The starting design is a 64-residue minibinder with four helices, modelled against RlpA, a probable endolytic peptidoglycan transglycosylase from a Gemmatimonadota bacterium. The target sequence may represent a single domain of that protein.

Target sequence: METSDGYREEGIASWYGGYFHGRQTSSGDVYDMYLMTAAHKSLPLPTYVRVTHLANGRSVILRVNDRGPFVEDRIIDLSFTAATKLGMADQGTARVEVVALDPPAQDRTP

Starting design: MFSKEQVIEMIAEGPEKFLDGLLKDPFASDDEKKAYEAIKKMYDNGEASNKEIAKKLYELLQEQ

In silico complex, binder last:
């Protein structure tokens, strides 16, 4: 996917297990379970997304910095901290809406 | 599926890093940042154990 413009999808989210902490992502970043990040199959790296937990109405904004999940029934994997803030870490999965956003100007890198 | 206790234990493995991640979120509200900073002061001052800090963070994030 060359652009994130207009991207919106509903589907199942999960989160990375703790033993992935400290491993390189496909973008070359290191997965840090304590950062607000996510993996997505096709959005540009990086893309900021709003993820809304459809059952509880909570939202988080995450930086997509990795590829995956590579299983057909999930659309996004969250970092541990993101999943906890969204209220879904204990269930392991949740139905979410994912909407691509413009990045904040201070985080933009030329 | 993870129990509440299992999630709290994962926070407790690095509560300072967990707090730092929450505070570095450019989209966190001022009220959220104030709550995170209050818990960070408790951690920094040694006022609570890692597990107690993790429980406070879990409960804050779950809207108890």
């Amino acid at each position: 996917m060359e652009t994130s413009d207009g991207y919106r999808e509903e589907g199942i989210a999960s989160w990375y297990g703790g033993y992935f902490h400290g491993r390189q992502t496909s973008s070359g970043d290191v997965y840090d379970m304590y950062l607000m990040t996510a993996a997505h199959k096709s959005l540009p790296l990086p893309t900021y997304v709003r993820v809304t937990h459809l059952a509880n109405g909570r939202s988080v904004i995450l930086r997509v910095n990795d590829r995956g999940p590579f299983v057909e029934d999930r659309i996004i994997d969250l970092s541990f901290t993101a999943a906890t803030k969204l209220g879904m870490a204990d269930q392991g999965t949740a139905r979410v809406e994912v909407v691509a956003l413009d990045p904040p100007a201070q985080d933009r890198t030329p | 599926m993870f129990s509440k206790e299992q999630v709290i234990e994962m926070i407790a493995e690095g509560p300072e890093k967990f707090l730092d991640g929450l505070l570095k979120d450019p989209f966190a509200s001022d009220d959220e940042k104030k709550a995170y900073e209050a818990i960070k002061k408790m951690y920094d001052n040694g006022e609570a154990s890692n597990k107690e800090i993790a429980k406070k963070l879990y409960e804050l994030l779950q809207e108890q």

Every structure and binding outcome described here is computed, and none has been measured.

The binder lies across a target helix bearing Phe80, Thr81, Thr84 and Lys85. Binder Val7, Met10, Ile11 and Phe18 gather around target Phe80, and Phe18 also meets target Tyr34. At one edge, binder Phe2 rests against target Trp15 and forms a backbone hydrogen bond with target Asp90. At another, binder Phe27 lies against target Tyr48 and Ile61. Binder Asp25 and Glu32 form salt bridges with target Lys85, while binder Leu61 and Gln62 make backbone hydrogen bonds to target Arg58. This design is the first lead, and each candidate is made by mutating the current lead.

## Candidate 1: Phe27Met

Predicted binding with Phe27Met improves greatly. In the loop after the binder's second helix, methionine gives up the ring's contact with target Tyr48 and lies along the target strand at Ser59, Val60 and Ile61. A flexible, unbranched side chain may follow this strand better than a rigid ring can.

Nearby, binder Asp25 gains contact with target Val60, and binder Leu22 shifts from target Thr81 to Lys85. Binder Lys17 also gains a salt bridge with target Asp32. This candidate becomes the current lead.

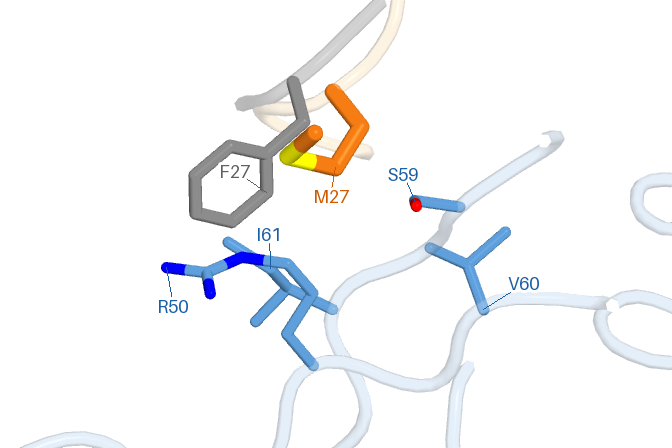
Phe27Met beside target Arg50, Ser59, Val60 and Ile61, with the old binder laid onto the new pose; the old side chain is gray, the new one orange and the target's residues blue. Dashes in these pictures mark polar contacts in a single prediction; the discussion ignores those that don't recur across predictions.

## Candidate 2: Glu13Asn

The Glu13Asn variant is predicted to be neither a stronger nor a weaker binder than the current lead. At the end of the first helix, the glutamate only grazes target Met33 and Tyr34, and the asparagine grazes just Tyr34. So marginal a contact apparently needs neither the charge nor the extra length. Glu13 stays.

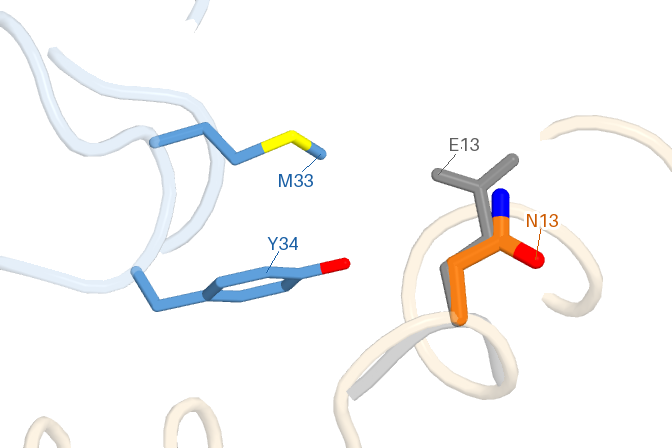
Glu13Asn near target Met33 and Tyr34.

## Candidate 3: Leu22Gln

Should Leu22Gln be made, recognition of the target is expected to deteriorate sharply. Leucine in the second helix rests against target Lys85, whose long hydrocarbon stem can serve as a nonpolar surface. Glutamine hydrogen-bonds to that lysine instead. Binder Asp25 loses its contact with target Val60 and its hydrogen bond to the backbone of target Ile61, and binder Met1 leaves target Gln91. The new bond seems a poor exchange for a leucine fit that may help seat the following loop. Leu22 is kept.

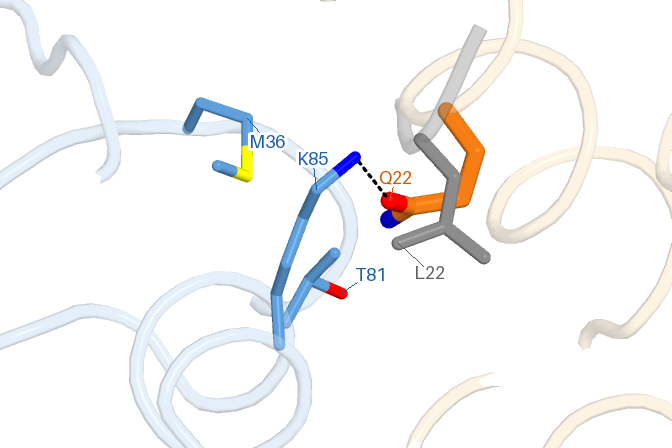
Leu22Gln among target Met36, Thr81 and Lys85.

## Candidate 4: Leu61Phe

Grafting Leu61Phe onto the current lead greatly loosens its predicted grip. In the fourth helix, both residues sit against target Thr84 and Lys85 and make a backbone hydrogen bond to target Arg58, so the contacts do not explain the loss. The larger, flat ring may simply fit the space less well. The lead retains Leu61.

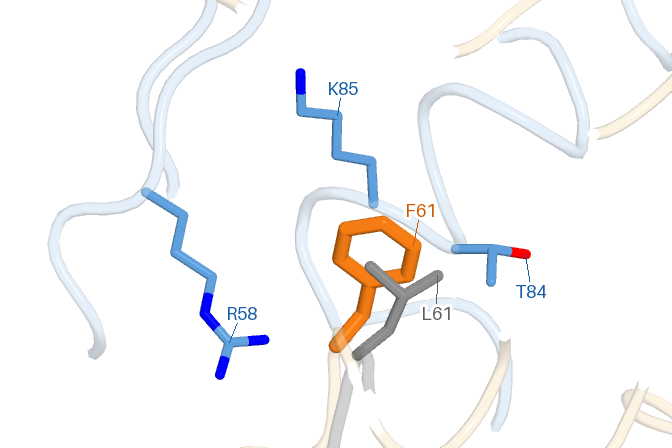
Leu61Phe with target Arg58, Thr84 and Lys85.

## Candidate 5: Gln64Trp

When Gln64Trp is introduced, the modelled complex is weaker. The binder's last residue keeps its backbone hydrogen bond to target Arg58, and the indole adds contact with target Arg58 and Lys85. Aromatic rings often pair well with such positive side chains, yet the added contact brings no benefit, and the reason is unclear. The mutation is dropped.

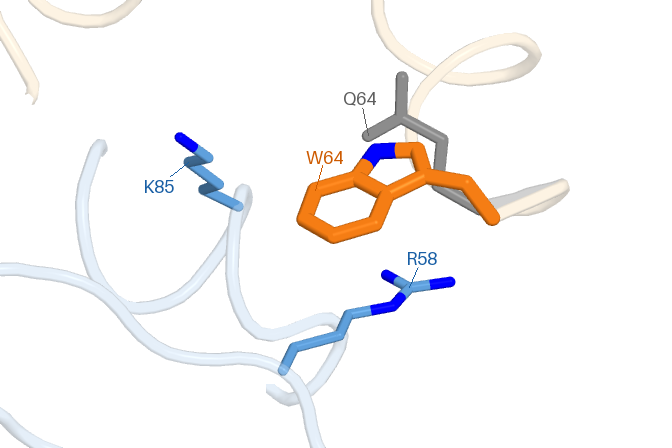
Gln64Trp beside target Arg58 and Lys85.

## Candidate 6: Gly21Asp

Introduced into this binder, Gly21Asp is a major setback for predicted binding. The glycine, in the second helix, only brushes target Tyr34 and Met36. With aspartate there, the complex cannot be placed reliably, so its contacts cannot be read. One inference is that glycine lets the helix approach the target closely, leaving little room for a side chain. Gly21 remains.

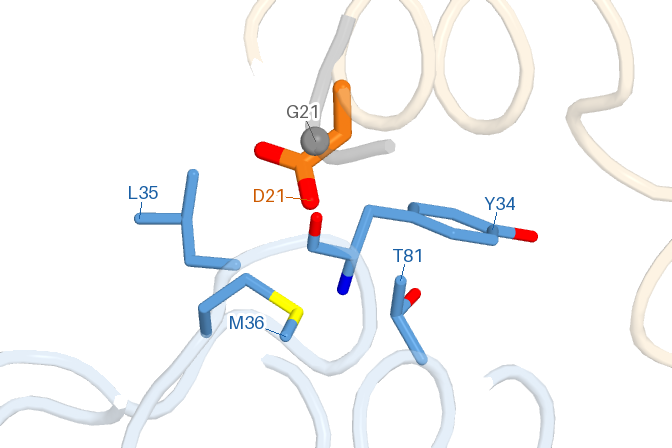
Gly21Asp near target Tyr34, Leu35, Met36 and Thr81.

## Candidate 7: Phe18Tyr + Met27Ser

Predicted binding with Phe18Tyr + Met27Ser holds about level. In the second helix, tyrosine preserves the ring's contacts with target Tyr34, Phe80 and Thr81, and hydrogen-bonds to target Thr84 where phenylalanine simply rested against it. The short serine in the loop keeps target Ile61 but loses Ser59 and Val60. Elsewhere, binder Leu22 regains target Thr81 and binder Val7 loses target Ala89.

A gain at one position could be masking a loss at the other, or both mutations could be neutral. Neither is adopted.

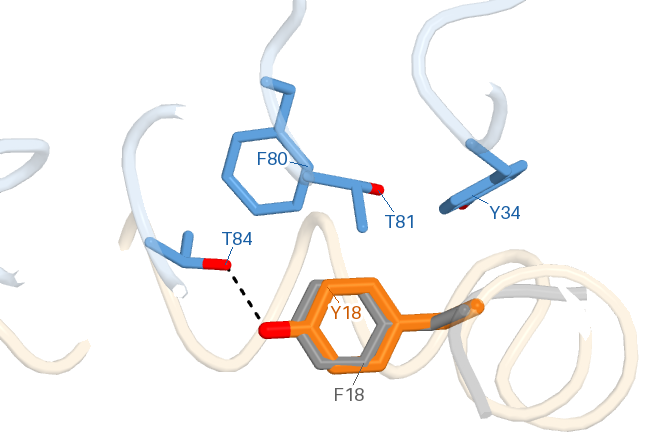
Phe18Tyr among target Tyr34, Phe80, Thr81 and Thr84.

## Candidate 8: Val7Ile

The Val7Ile variant is predicted to be the stronger binder. This first-helix position keeps its contacts with target Phe80 and Ala89 and loses the one with target Asp90. Isoleucine preserves valine's branching while adding a carbon, which plausibly fills the nonpolar space more completely, although no new contact confirms this. The improvement comes even though binder Asp25 loses its salt bridge with target Lys85. Ile7 joins Met27 in the current lead.

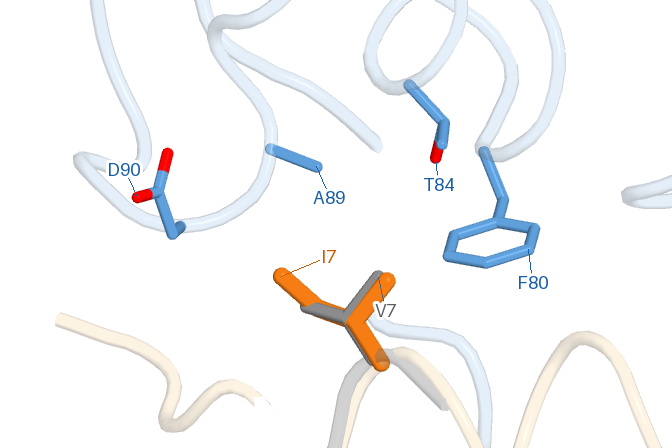
Val7Ile with target Phe80, Thr84, Ala89 and Asp90.

## Candidate 9: Lys17Ile + Gly21Phe

Should Lys17Ile + Gly21Phe be made, predicted recognition of the target deteriorates severely. In the lead, binder Lys17 lies against target Tyr34, while Gly21, a helical turn later, lightly touches target Tyr34 and Met36. The double mutant yields no trustworthy bound structure. Crowding at position 21 would fit the aspartate result, but the loss of the lysine could also contribute. Both mutations are set aside.

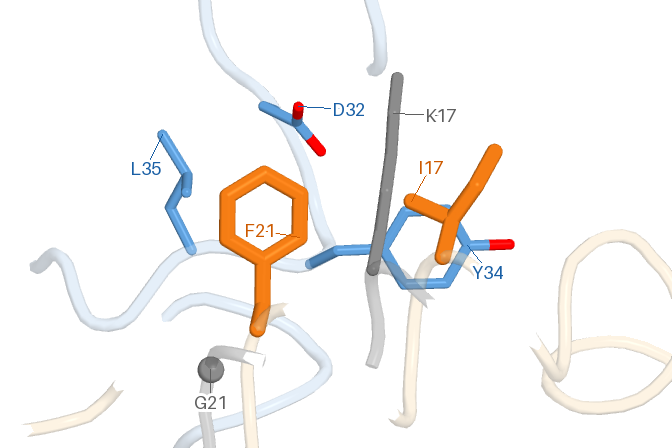
Lys17Ile + Gly21Phe near target Asp32, Tyr34 and Leu35.

## Candidate 10: Phe18Leu

Grafting Phe18Leu onto the current lead loosens its computed grip considerably. Leucine still meets target Tyr34 and Phe80 but no longer reaches target Thr81 and Thr84. New contacts elsewhere do not compensate: binder Leu22 meets target Thr81, binder Gln62 meets target Thr84, and binder Asp25 recovers its salt bridge with target Lys85.

Together with the tyrosine candidate, this suggests that the site needs the breadth of an aromatic ring, and that hydrophobicity alone is insufficient. Phe18 stays.

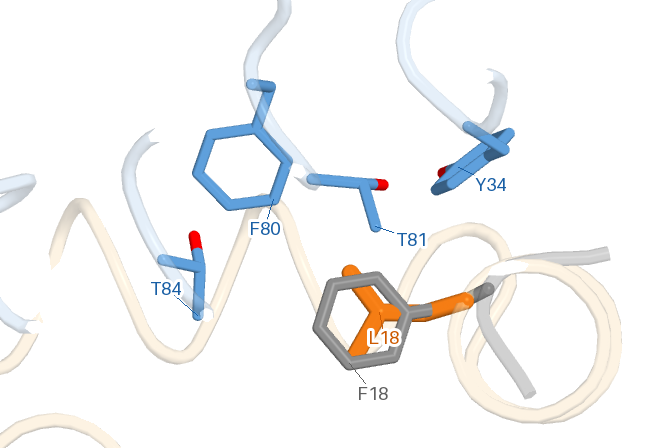
Phe18Leu among target Tyr34, Phe80, Thr81 and Thr84.

## Candidate 11: Met1Ser + Tyr36Gln

When Met1Ser + Tyr36Gln is introduced, the predicted strength of the complex is essentially no different. The N-terminal methionine rests on target Gln91, whereas serine only skims target Asp90 and Gln91. In the third helix, glutamine loses the tyrosine's faint contact with target Lys85. Both positions appear peripheral.

Binder Asp25 takes over the salt bridge with target Lys85 from binder Glu32, and binder Gln64 loses its backbone hydrogen bond to target Arg58. The lead is unchanged.

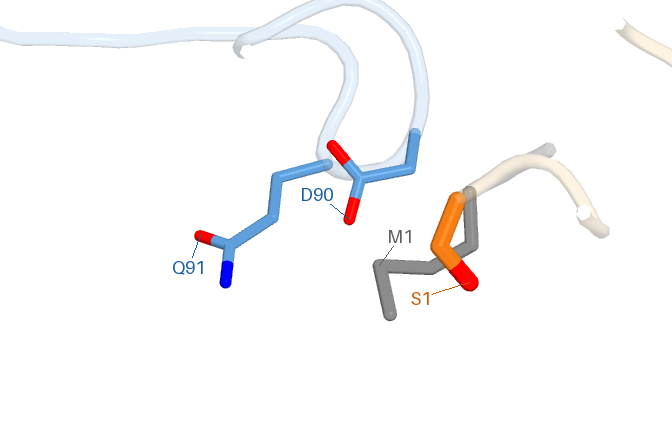
Met1Ser beside target Asp90 and Gln91.

## Candidate 12: Ile11Ala + Leu22Gln

Introduced together, Ile11Ala + Leu22Gln are a large setback for predicted binding. The pair removes the first-helix isoleucine that touches target Phe80 and the leucine that rests against target Lys85, and no dependable binding arrangement emerges. Leu22Gln was already very damaging alone in an earlier lead, so the cost of Ile11Ala cannot be judged. Neither is carried forward.

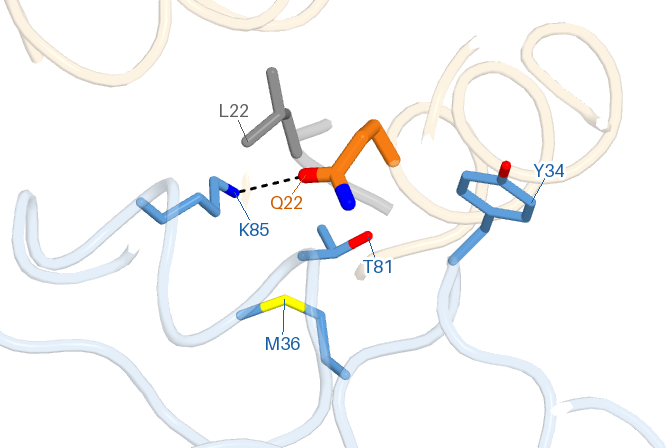
Leu22Gln with target Tyr34, Met36, Thr81 and Lys85.

## Candidate 13: Glu32Asp

Predicted binding with Glu32Asp worsens. From the third helix, the glutamate forms a salt bridge with target Lys85. Aspartate has the same charge but is a carbon shorter and makes no persistent contact with the target, so reach probably matters. Candidate 11 lost this bridge without penalty, perhaps because binder Asp25 stepped in, and no such replacement appears here. Glu32 is kept.

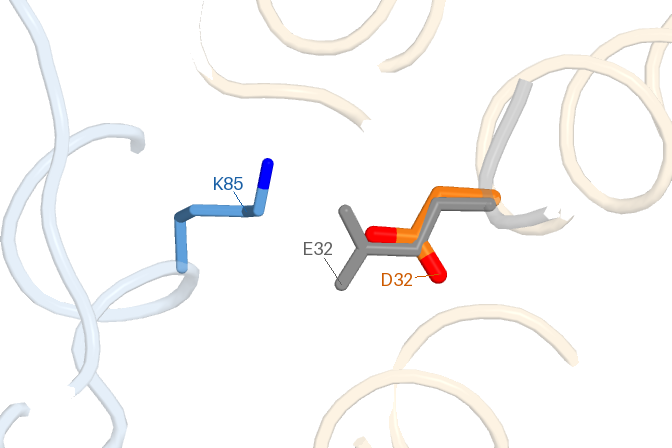
Glu32Asp and target Lys85.

## Candidate 14: Ile7Val + Leu22Met

The Ile7Val + Leu22Met variant is predicted to be a far weaker binder than the current lead. Valine keeps target Phe80 and Ala89 and regains Asp90, while methionine touches target Thr81 as well as Lys85. However, binder Asp25 loses target Val60 and its hydrogen bond to the target Ile61 backbone, and binder Met27 loses a contact with target Arg50.

Returning to valine undoes an earlier gain, so methionine cannot take all the blame. Still, Asp25 lost the same contacts with Leu22Gln, which suggests that leucine's shape helps position the loop. The lead keeps Ile7 and Leu22.

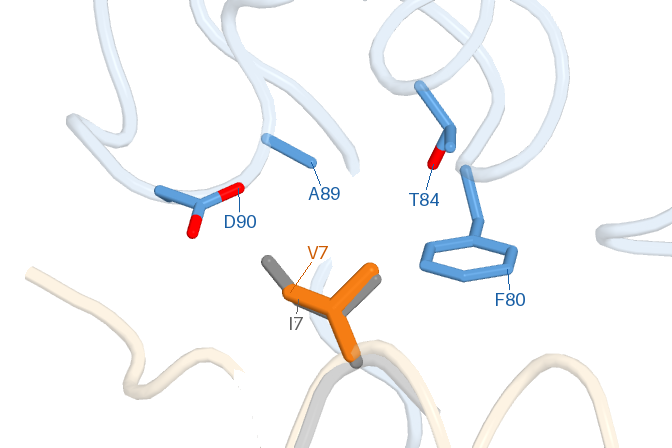
Ile7Val with target Phe80, Thr84, Ala89 and Asp90.

## Candidate 15: Glu63Asp

Should Glu63Asp be made, recognition of the target is expected to continue much as before. Neither acid, at the end of the fourth helix, engages the target consistently. The shortening that was costly at position 32 seems harmless where there is no salt bridge to the target to lose. Glu63 remains.

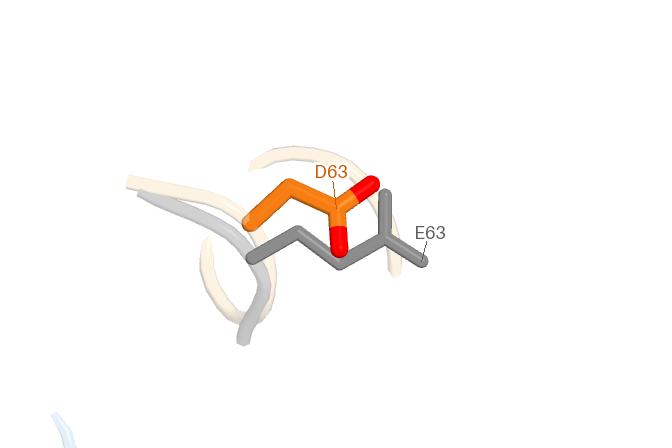
Glu63Asp, with no target residue close enough to be drawn.

## Candidate 16: Gly21Tyr

Grafting Gly21Tyr onto the current lead markedly loosens its modelled grip. Where glycine made only glancing contact, the ring presses against target Tyr34 and Leu35. Binder Phe2 gains target Gly92, binder Ile7 gains target Trp15, and binder Asp25 pairs with target Lys85. But Asp25 loses target Val60 and its hydrogen bond to target Ile61, and binder Pro26 also loses Ile61.

The added bulk appears to shift the binder and pull its loop off the target strand. Every candidate with a side chain at position 21 has fared much worse, consistent with a shortage of room. Gly21 stays.

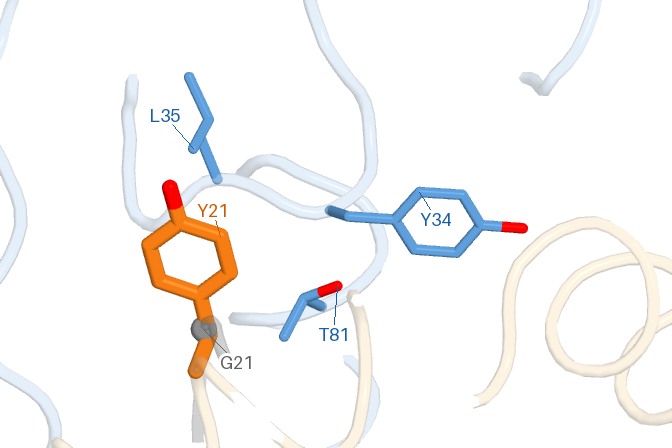
Gly21Tyr beside target Tyr34, Leu35 and Thr81.

## Candidate 17: Met1Pro + Met10Pro

When Met1Pro + Met10Pro is introduced, the predicted complex is tighter. Pro1 trades methionine's contact with target Gln91 for a light touch on Asp90 and Gln91. In the first helix, Pro10 keeps target Met33 and Phe80 and the backbone hydrogen bond to target Tyr34, but gives up target Trp15. Binder Ile7 now reaches that tryptophan, and binder Phe2 gains target Gly92.

Proline usually disrupts a helix, but here its compact ring may let the N-terminal segment settle closer. Neither mutation is tested alone, so the credit belongs to the pair. Both enter the current lead.

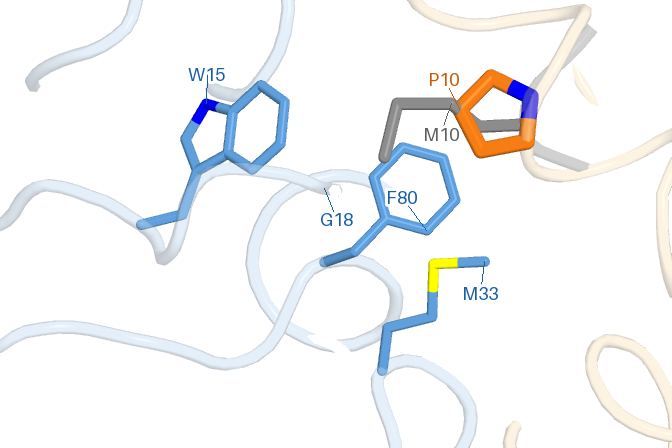
Met10Pro among target Trp15, Gly18, Met33 and Phe80.

## Candidate 18: Lys56Met

Introduced into this binder, Lys56Met is a neutral change for predicted binding. This fourth-helix position has no lasting contact with the target as either residue, which probably explains why exchanging a charge for a nonpolar group matters so little. Lys56 is retained.

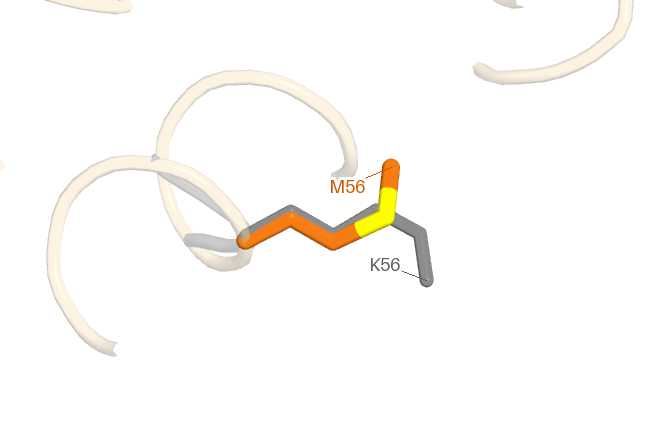
Lys56Met, with no target residue near enough to be shown.

## Candidate 19: Asp31Glu + Asp44Glu

Predicted binding with Asp31Glu + Asp44Glu holds steady. Both third-helix positions keep their negative charge, and the extra length brings neither into regular contact with the target. The mutations are not adopted.

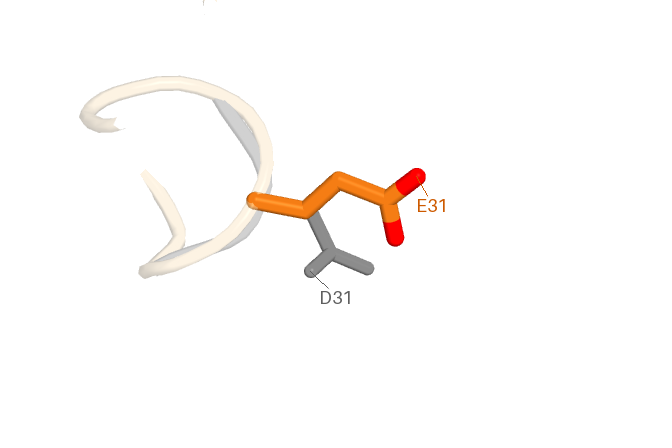
Asp31Glu, with no target residue within drawing range.

## The final design and what the target favors

The best design overall is candidate 17, which differs from the start by Met1Pro + Val7Ile + Met10Pro + Phe27Met. It is predicted to bind far better than the starting design, and its interface is modelled with confidence.

Final design: PFSKEQIIEPIAEGPEKFLDGLLKDPMASDDEKKAYEAIKKMYDNGEASNKEIAKKLYELLQEQ

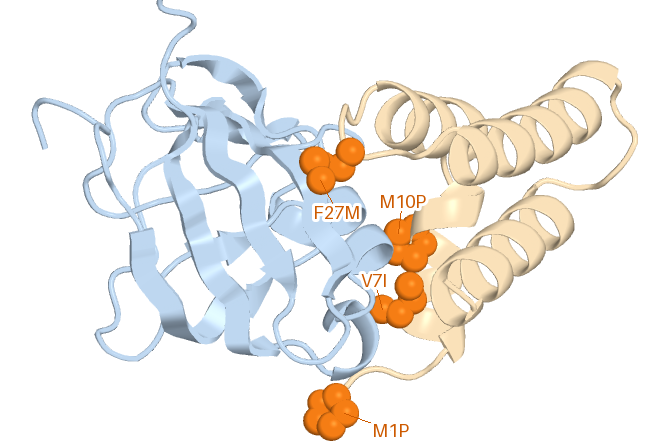
The whole final complex, with the target pale blue, the binder pale orange and the side chains that differ from the start as orange spheres.

The predictions favor close nonpolar packing around target Phe80, supplied by binder Ile7, Pro10, Ile11 and Phe18, with binder Phe2 and Ile7 covering target Trp15. Isoleucine is preferred to valine at position 7. Position 18 appears to need an aromatic ring spanning target Tyr34 to Thr84. Pro10 is supported only in combination with Pro1.

Around target Lys85, they favor leucine at binder positions 22 and 61 and an acid at position 32 long enough to reach the lysine. Along the target strand from Ser59 to Ile61, methionine is strongly preferred to phenylalanine at binder position 27, and the adjacent hold of binder Asp25 and Pro26 seems worth preserving. The final model also has a salt bridge from binder Lys17 to target Asp32, hydrogen bonds from binder Tyr58 and Gln62 to target Asp90, and backbone hydrogen bonds from the binder's C-terminal end to target Arg58, though none is tested in isolation.

The predictions argue against replacing binder Gly21, disturbing Leu22, shrinking Phe18, shortening Glu32, or adding aromatic bulk at positions 61 and 64. The substitutions tried at binder positions 13, 31, 36, 44, 56 and 63 leave computed binding about the same. Several weaker candidates gain contacts, so a new contact is best judged by whether the rest of the interface stays seated.